The target was an unannotated protein from Verrucomicrobiota, or possibly one domain of it.

Target sequence: MFQVNFSEQSMHELNQLDTRSQMLLVEVVSSLTQDQLDHPNDELGRFQRNGKTYYRVRAGEFRIYFEQDKDGLFAHYILHKNTLSDFIFRFKLPVNEEFMAEQHDSFWKYLETIRHKEDETE

Starting nanobody, numbered sequentially along the chain: EVQLVESGGGLVQPGRSLTLSCAASGFTFENNLPGWYRQAPGKQRELVAAINDVEIYYADSVKGRFTISRDNAKNSIYLQMNSLRPEDTALYYCAAILIGVTVDFYWGQGTQVTVSS

The two are predicted to dock like this:
């Protein structure tokens, strides 16, 4: 099993979810194996951005975007599937699947905007 | 060292009851997210119930029959299983999400519940 760390953004998103969704998300990502990461499929996508490998795994209605590092897995974002569909619609993309949206720079720029809001007001 | 130790499983007839127990060491269930999962042969593991300080969750298949509870003084959680059915036959796991500097997920070794004539 991998140790899983959550960014401040993804931790905030996790803490907003109900108990069922929290358990499901953490269980799904914590149970991933190296073999699964090496053999992507419809549930577990693998893609490249800026020379780094990223992954997306489906957990019910949610999608967890993460990378593998030396300490295990690092989750950057947790998105509801409706957020992805809304992005596709708002940006008038001719695509109907999340993997196509994930290939657009505008999607990642949108996510970076959300990440900057996680500077927290401690 | 984090440990989760389940007990209370067994072989029972349909319609009977069992209570599962899970004791934690190395962390407290209070302020964290413990729950029960089960896995039947050939099936995917499923979340049965979870409890925190705010809410309790039950899977639709067990609502009204199963009750999760937490005893902070004993650092334990329980699953009271009433009106057991053959489809409840599974390996039941105590599990918890520990929320601290990192988020960690731990499982017990499981306790077998078999519901059969």
């Amino acid at each position: 099993m991998f140790q899983v760390n959550f960014s401040e953004q993804s931790m905030h998103e996790l803490n907003q979810l109900d108990t069922r969704s929290q358990m499901l998300l953490v269980e799904v990502v914590s149970s991933l194996t190296q073999d699964q990461l090496d053999h992507p499929n419809d549930e577990l996508g693998r893609f490249q951005r800026n020379g780094k490998t990223y992954y997306r795994v489906r957990a019910g209605e949610f999608r967890i975007y993460f990378e593998q590092d030396k300490d295990g897995l690092f989750a950057h974002y947790i998105l509801h599937k409706n957020t992805l569909s809304d992005f596709i619609f708002r940006f008038k993309l001719p695509v109907n699947e999340e993997f196509m949206a994930e290939q657009h720079d505008s999607f990642w720029k949108y996510l970076e905007t959300i990440r900057h809001k996680e500077d927290e007001t401690e | 060292e984090v440990q989760l130790v389940e007990s209370g499983g067994g072989l029972v007839q349909p319609g009977r009851s069992l209570t599962l127990s899970c004791a934690a060491s190395g962390f407290t269930f209070e302020n964290n997210l413990p729950g029960w999962y089960r896995q039947a042969p050939g099936k995917q593991r499923e979340l049965v119930a979870a409890i925190n300080d705010v809410e309790i969750y039950y899977a639709d298949s067990v609502k009204g029959r199963f009750t999760i509870s937490r005893d902070n003084a004993k650092n334990s959680i329980y699953l009271q299983m009433n009106s057991l059915r053959p489809e409840d036959t599974a390996l039941y796991y105590c599990a918890a999400i520990l929320i601290g500097v990192t988020v960690d997920f731990y499982w017990g070794q499981g306790t077998q519940v078999t519901v059969s004539s």

All structures and mutation effects were computed predictions rather than measurements.

## Mutant 1

The binder received L33->S, A50->I, E55->R and F105->R. L33 had packed against target T19, Q22 and M23, and A50 had grazed T19 and M23. E55 had hydrogen-bonded to target T19, while F105 had rested on target V26, E27 and S30.

In terms of predicted binding, the set was a large step backward from the starting design, which remained the incumbent. No reliable pose emerged. Losing two hydrophobic side chains from the face of a target helix was a plausible cause.

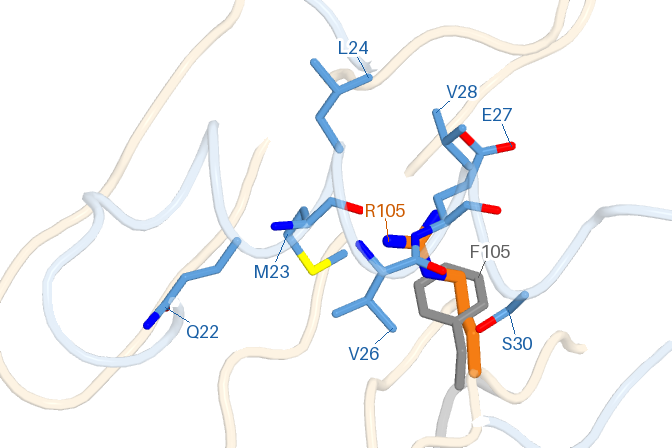
F105->R overlaid on the earlier pose near target M23, V26, E27 and S30, with the old side chain gray, the new one orange and target residues blue. Only one of the repeated predictions is pictured each time, with dashes for its possible hydrogen bonds; the text counts only contacts that most of the models share.

## Mutant 2

E55->G and F105->P replaced the binder's hydrogen-bonding partner for target T19 and its ring over target V26, E27 and S30.

Predicted affinity stood far below that of the incumbent, and the binder could not be placed with confidence. Both mutations removed contacting groups, and proline may also have distorted the CDR3 backbone.

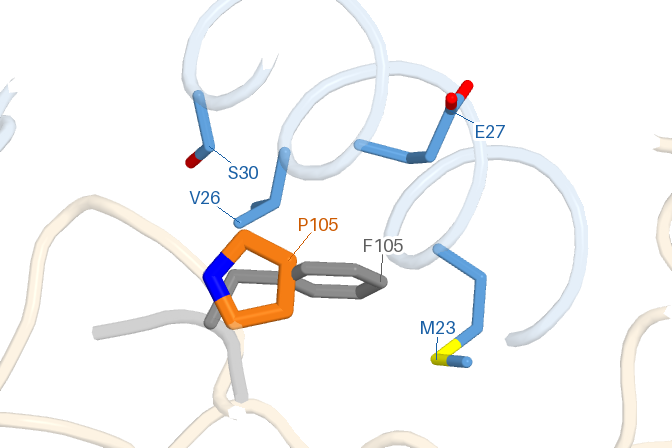
F105->P overlaid on the earlier pose near target M23, V26, E27 and S30.

## Mutant 3

This mutant combined P34->A, N52->K, I99->F and V103->T. P34 and I99 had made no steady contact, N52 had hydrogen-bonded to target T19, and V103 had packed against target F6, M11, L14 and V26.

According to the model, the combination likely enhanced binding greatly, and it became the incumbent. T103 formed a backbone-to-backbone hydrogen bond with target V4, and K52 bonded to target Q22. A34 and F99 made only glancing contacts, and binder Y37 lost its bond to the target M23 backbone. Pairing with the target strand may have anchored CDR3, although no mutation was tested alone.

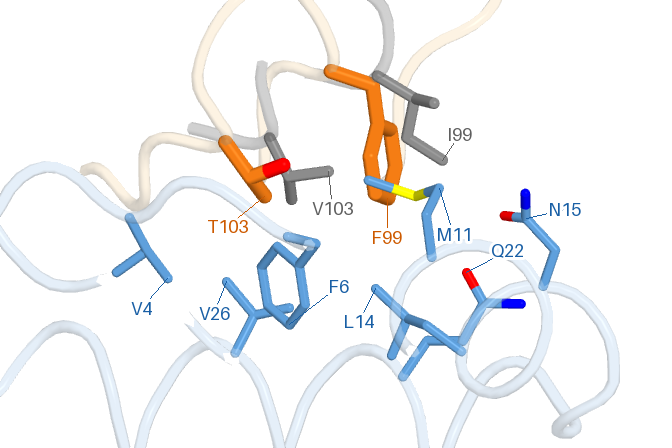
V103->T and I99->F with target V4, F6, M11, L14, Q22 and V26.

## Mutant 4

L33->T and Y57->D altered a leucine lying on target T19, Q22 and M23 and a tyrosine that both packed against and hydrogen-bonded to target R20.

Against the incumbent, the pair was predicted to give a much poorer binder. T33 bonded to target Q22 and D57 formed a salt bridge with target R20, but the bonds from K52 to target Q22 and from T103 to target V4 disappeared. The new polar contacts apparently could not replace the larger side chains.

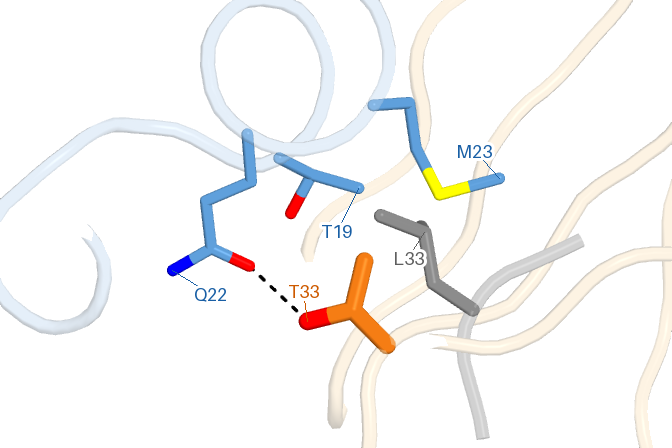
L33->T with target T19, Q22 and M23.

## Mutant 5

I51->H and A95->W changed binder residues that had only brushed target T19 and M23, respectively.

For modelled binding, this was a major setback from the incumbent. With no dependable pose, contacts offered no explanation. Tryptophan may have been too bulky for an alanine site, or histidine may have disturbed the nanobody's own packing.

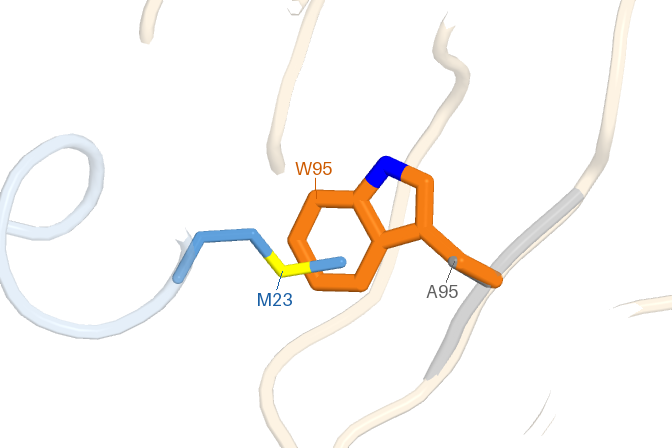
A95->W overlaid on the earlier pose beside target M23.

## Mutant 6

L33->V, I97->V and T102->S each trimmed a binder side chain. L33 had contacted target T19, Q22 and M23, I97 had contacted target M23 and V26, and T102 had skimmed target Q3 to N5.

Expected affinity stood about level with that of the incumbent, which was retained. Both valines still reached target M23, V97 also kept target V26, and S102 hydrogen-bonded to target Q3. Smaller hydrophobic residues thus seemed adequate at positions 33 and 97.

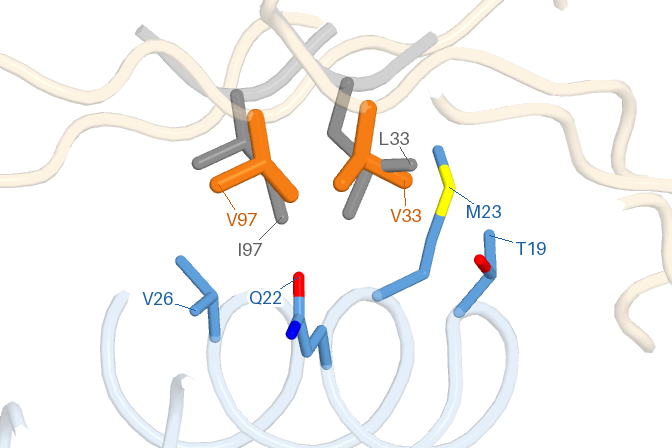
L33->V and I97->V with target T19, Q22, M23 and V26.

## Mutant 7

E55->R reversed the charge of the residue bonded to target T19, and I97->V shortened the one on target M23 and V26.

The model indicated that the pair likely had little effect on binding, and it was not carried forward. R55 hydrogen-bonded to the backbone of target L17, while V97 retained only target V26. The replacement bond may have offset those lost, and E55->R alone seemed unlikely to explain mutant 1.

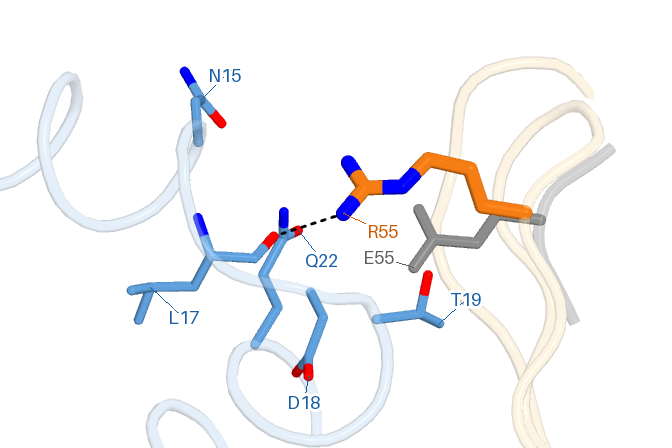
E55->R with target N15, L17, D18, T19 and Q22.

## Mutant 8

E55->T and I97->D changed the same two binder positions, which had engaged target T19 and the M23/V26 patch, respectively.

The nanobody was predicted to be a far poorer binder than the incumbent, with no trustworthy pose. Because position 55 had tolerated a substantial change, the likelier cause was the cost of placing aspartate against a hydrophobic patch.

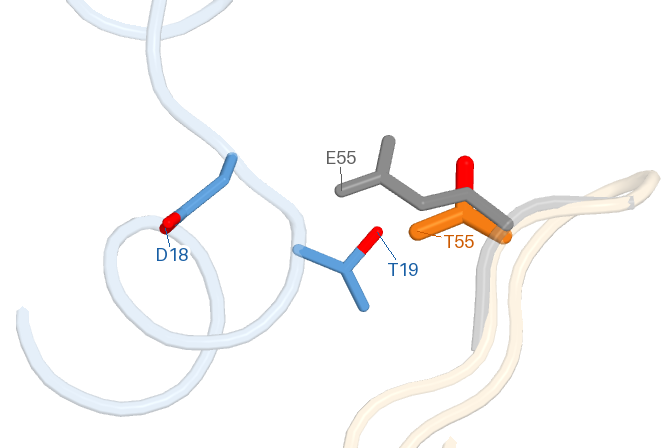
E55->T overlaid on the earlier pose near target D18 and T19.

## Mutant 9

The mutations were K52->S, T102->V, T103->F and F105->S. K52 had bonded to target Q22, and T102 had skimmed the target strand. T103 had paired with target V4 and touched F6 and V26, while F105 had covered target M1, M23, V26 and E27.

In terms of computed binding, the set was a long step backward from the incumbent, and its placement was uncertain. Serine probably left the hydrophobic surface beneath position 105 uncovered, and a ring at 103 evidently did not rescue the set.

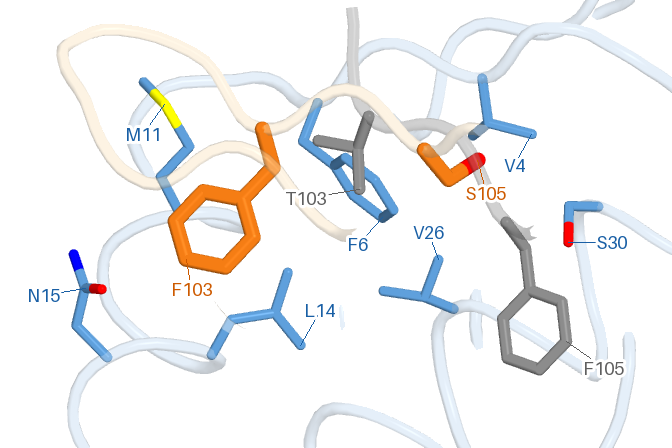
T103->F and F105->S with target V4, F6, M11, L14, V26 and S30.

## Mutant 10

K52->N and E55->G were joined by I97->V and T102->S. K52 and E55 had hydrogen-bonded to target Q22 and T19, I97 had lain on target M23 and V26, and T102 had grazed the target strand.

Modelled affinity fell below that of the incumbent. N52 packed against target T19, V97 kept target V26, and G55 and S102 made only faint contact. Since both CDR3 mutations had been tolerated in mutant 6, the lost CDR2 hydrogen bonds were the more probable cause.

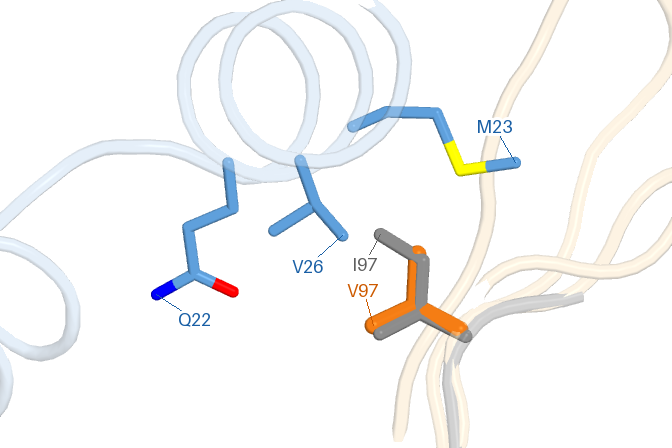
I97->V with target Q22, M23 and V26.

## Mutant 11

T102->Y and D104->T replaced residues in light contact with the target, T102 at Q3 to N5 and D104 at Q3.

By the model's account, the pair likely enhanced binding, and this mutant became the incumbent. Y102 packed against target Q3, N5 and D71 and hydrogen-bonded to D71, whereas T104 still only brushed Q3. The tyrosine's reach could explain the gain, but removing a negative charge may also have contributed.

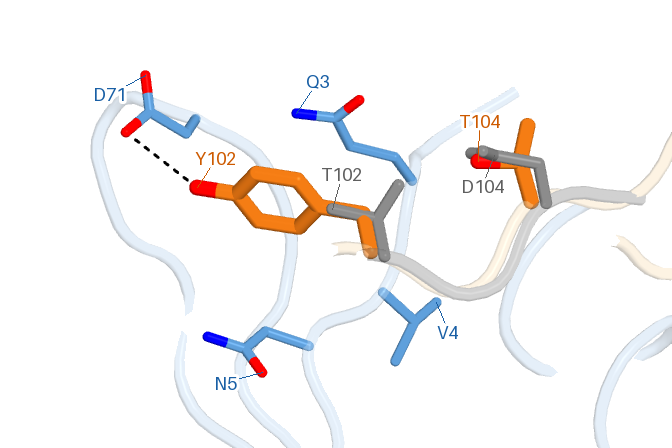
T102->Y and D104->T with target Q3, V4, N5 and D71.

## Mutant 12

E55->Y and F105->Y introduced two tyrosines. E55 had touched target D18 and bonded to T19, and F105 had packed against target M1, M23, V26 and E27.

Relative to the incumbent, the pair was predicted to leave a much weaker binder, and no pose was well defined. A ring at 55 may have crowded the start of the target helix, or the hydroxyl at 105 may have been buried without a partner.

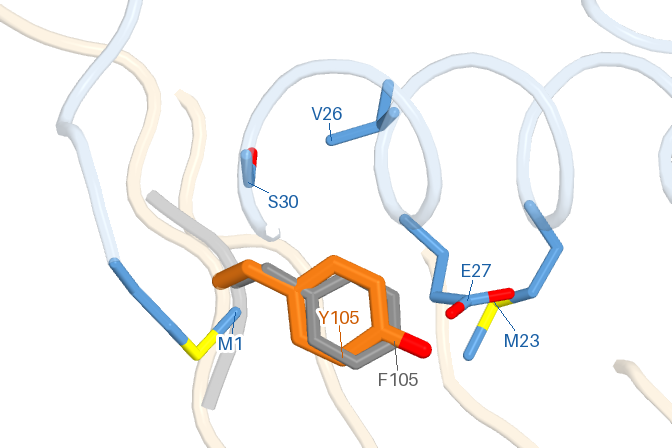
F105->Y overlaid on the earlier pose near target M1, M23, V26, E27 and S30.

## Mutant 13

This mutant carried N31->I, Y102->S and F105->W. N31 had lacked steady contact, Y102 had engaged target Q3, N5 and D71, and F105 had covered target M1, M23, V26 and E27.

In terms of predicted binding, the set improved on the incumbent and replaced it. W105 packed against target F6, M23 and V26, hydrogen-bonded to target S30, and took over from T103 the backbone bond to target V4. I31 made no steady contact, and S102 only grazed target N5.

Elsewhere, binder R45 reached target E27 and S31, Y37 regained its bond to target M23, and I97 left target M23 and V26. The indole, a large hydrophobic ring with a hydrogen-bond donor, plausibly reseated CDR3, though its effect was not isolated.

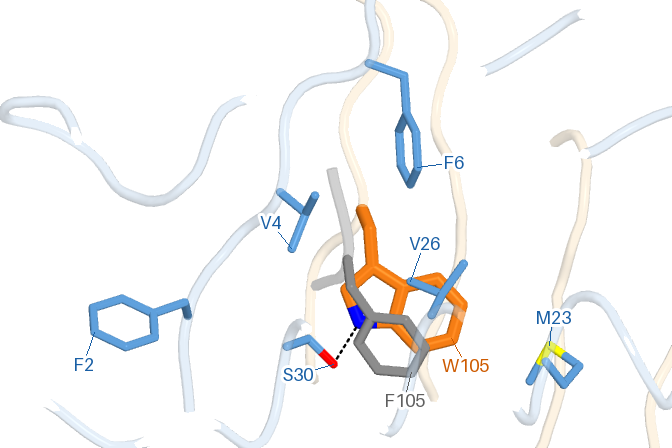
F105->W with target F2, V4, F6, M23, V26 and S30, the old binder overlaid on the new pose.

## Mutant 14

The binder received K52->Y, F99->M, T104->H and W105->Y. K52 had bonded to target N15 and Q22, F99 had touched target M11, and T104 had bonded to target N5. W105 had engaged target V4, F6, M23, V26 and S30.

Computed affinity stood below that of the incumbent. Y52 kept the bond to target N15 but not Q22, M99 had no steady contact, and H104 packed without bonding. Y105 retained the backbone pairing but lost target F6, M23 and the S30 bond. These losses together probably outweighed new contacts from binder N32.

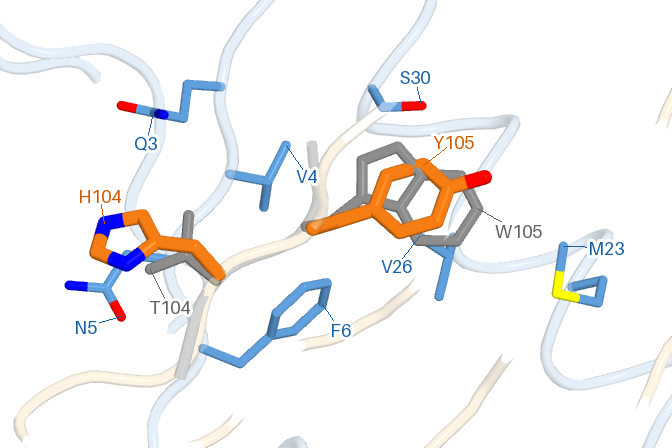
W105->Y and T104->H with target Q3, V4, N5, F6, M23, V26 and S30.

## Mutant 15

Y57->G and F99->G removed the rings that had rested on target R20 and M11, respectively.

The model suggested that the pair likely diminished binding sharply. Neither glycine held a steady contact, and binder R45, Y93 and I97 also lost packing. The rings may have braced the wider interface, and glycine may have loosened both loops.

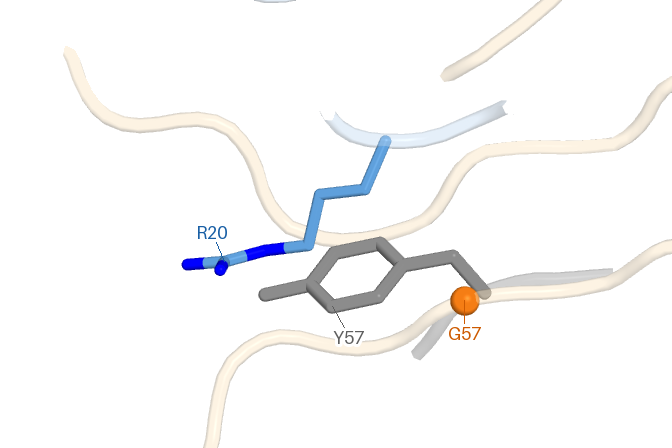
Y57->G beside target R20.

## Mutant 16

A50->Y enlarged a residue packed against target M23, and K52->L replaced the lysine bonded to target N15 and Q22.

Against the incumbent, the result was predicted to be a far poorer binder, without a credible pose. Tyrosine probably crowded target M23, and the leucine side chain could not supply the lysine's hydrogen bonds.

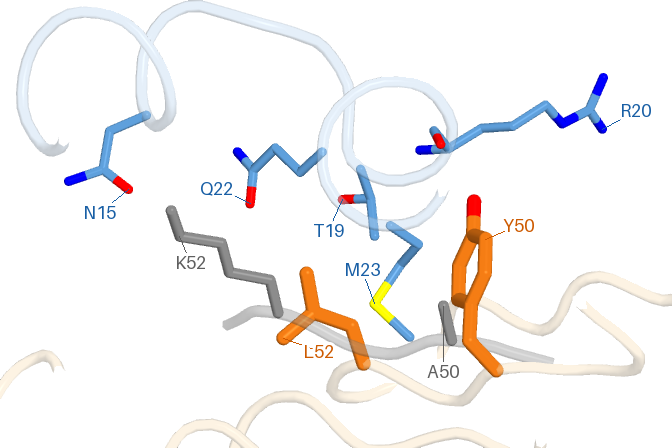
A50->Y and K52->L with target N15, T19, R20, Q22 and M23.

## Final design and target preferences

Mutant 13 was the best design, with predicted binding far above that of the start. It carried N31->I, P34->A, N52->K, I99->F, T102->S, V103->T, D104->T and F105->W.

Final sequence: EVQLVESGGGLVQPGRSLTLSCAASGFTFEINLAGWYRQAPGKQRELVAAIKDVEIYYADSVKGRFTISRDNAKNSIYLQMNSLRPEDTALYYCAAILFGVSTTWYWGQGTQVTVSS

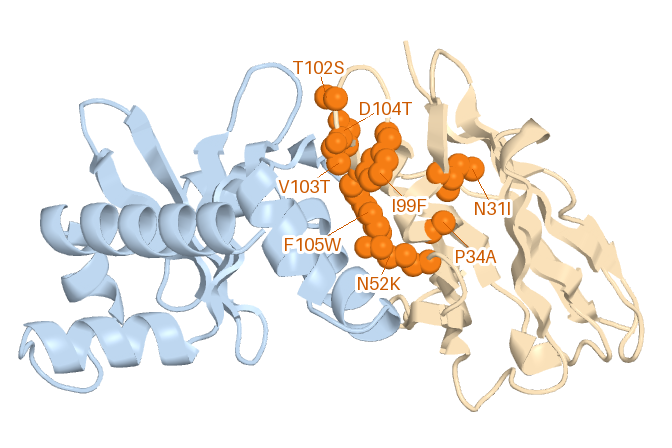
The final complex, with the target pale blue, the binder pale orange and side chains that differ from the start as orange spheres.

The predictions favored a CDR3 that paired with the target strand, through backbone bonds from T103 to target F6 and from W105 to target V4. Tryptophan at 105 bridged that strand and the helix bearing M23, V26 and S30. Hydrophobic binder residues covered target M23 (L33, L47 and a small A50) and M11 (I97 and F99), while framework Y37, R45 and W107 met target E27. In CDR2, the favored side chains made hydrogen bonds: K52 to target N15 and Q22, E55 to target T19, and aromatic Y57 to target R20.

Valine at 33 or 97, arginine at 55 and several residues at 102 were tolerated in the backgrounds tested. The predictions disfavored mutants with polar residues at 33 or 97, bulk at 50 or 95, no ring at 57, or anything tried at 105 other than phenylalanine or tryptophan. Because every mutant combined several mutations, these single-position preferences remained inferences.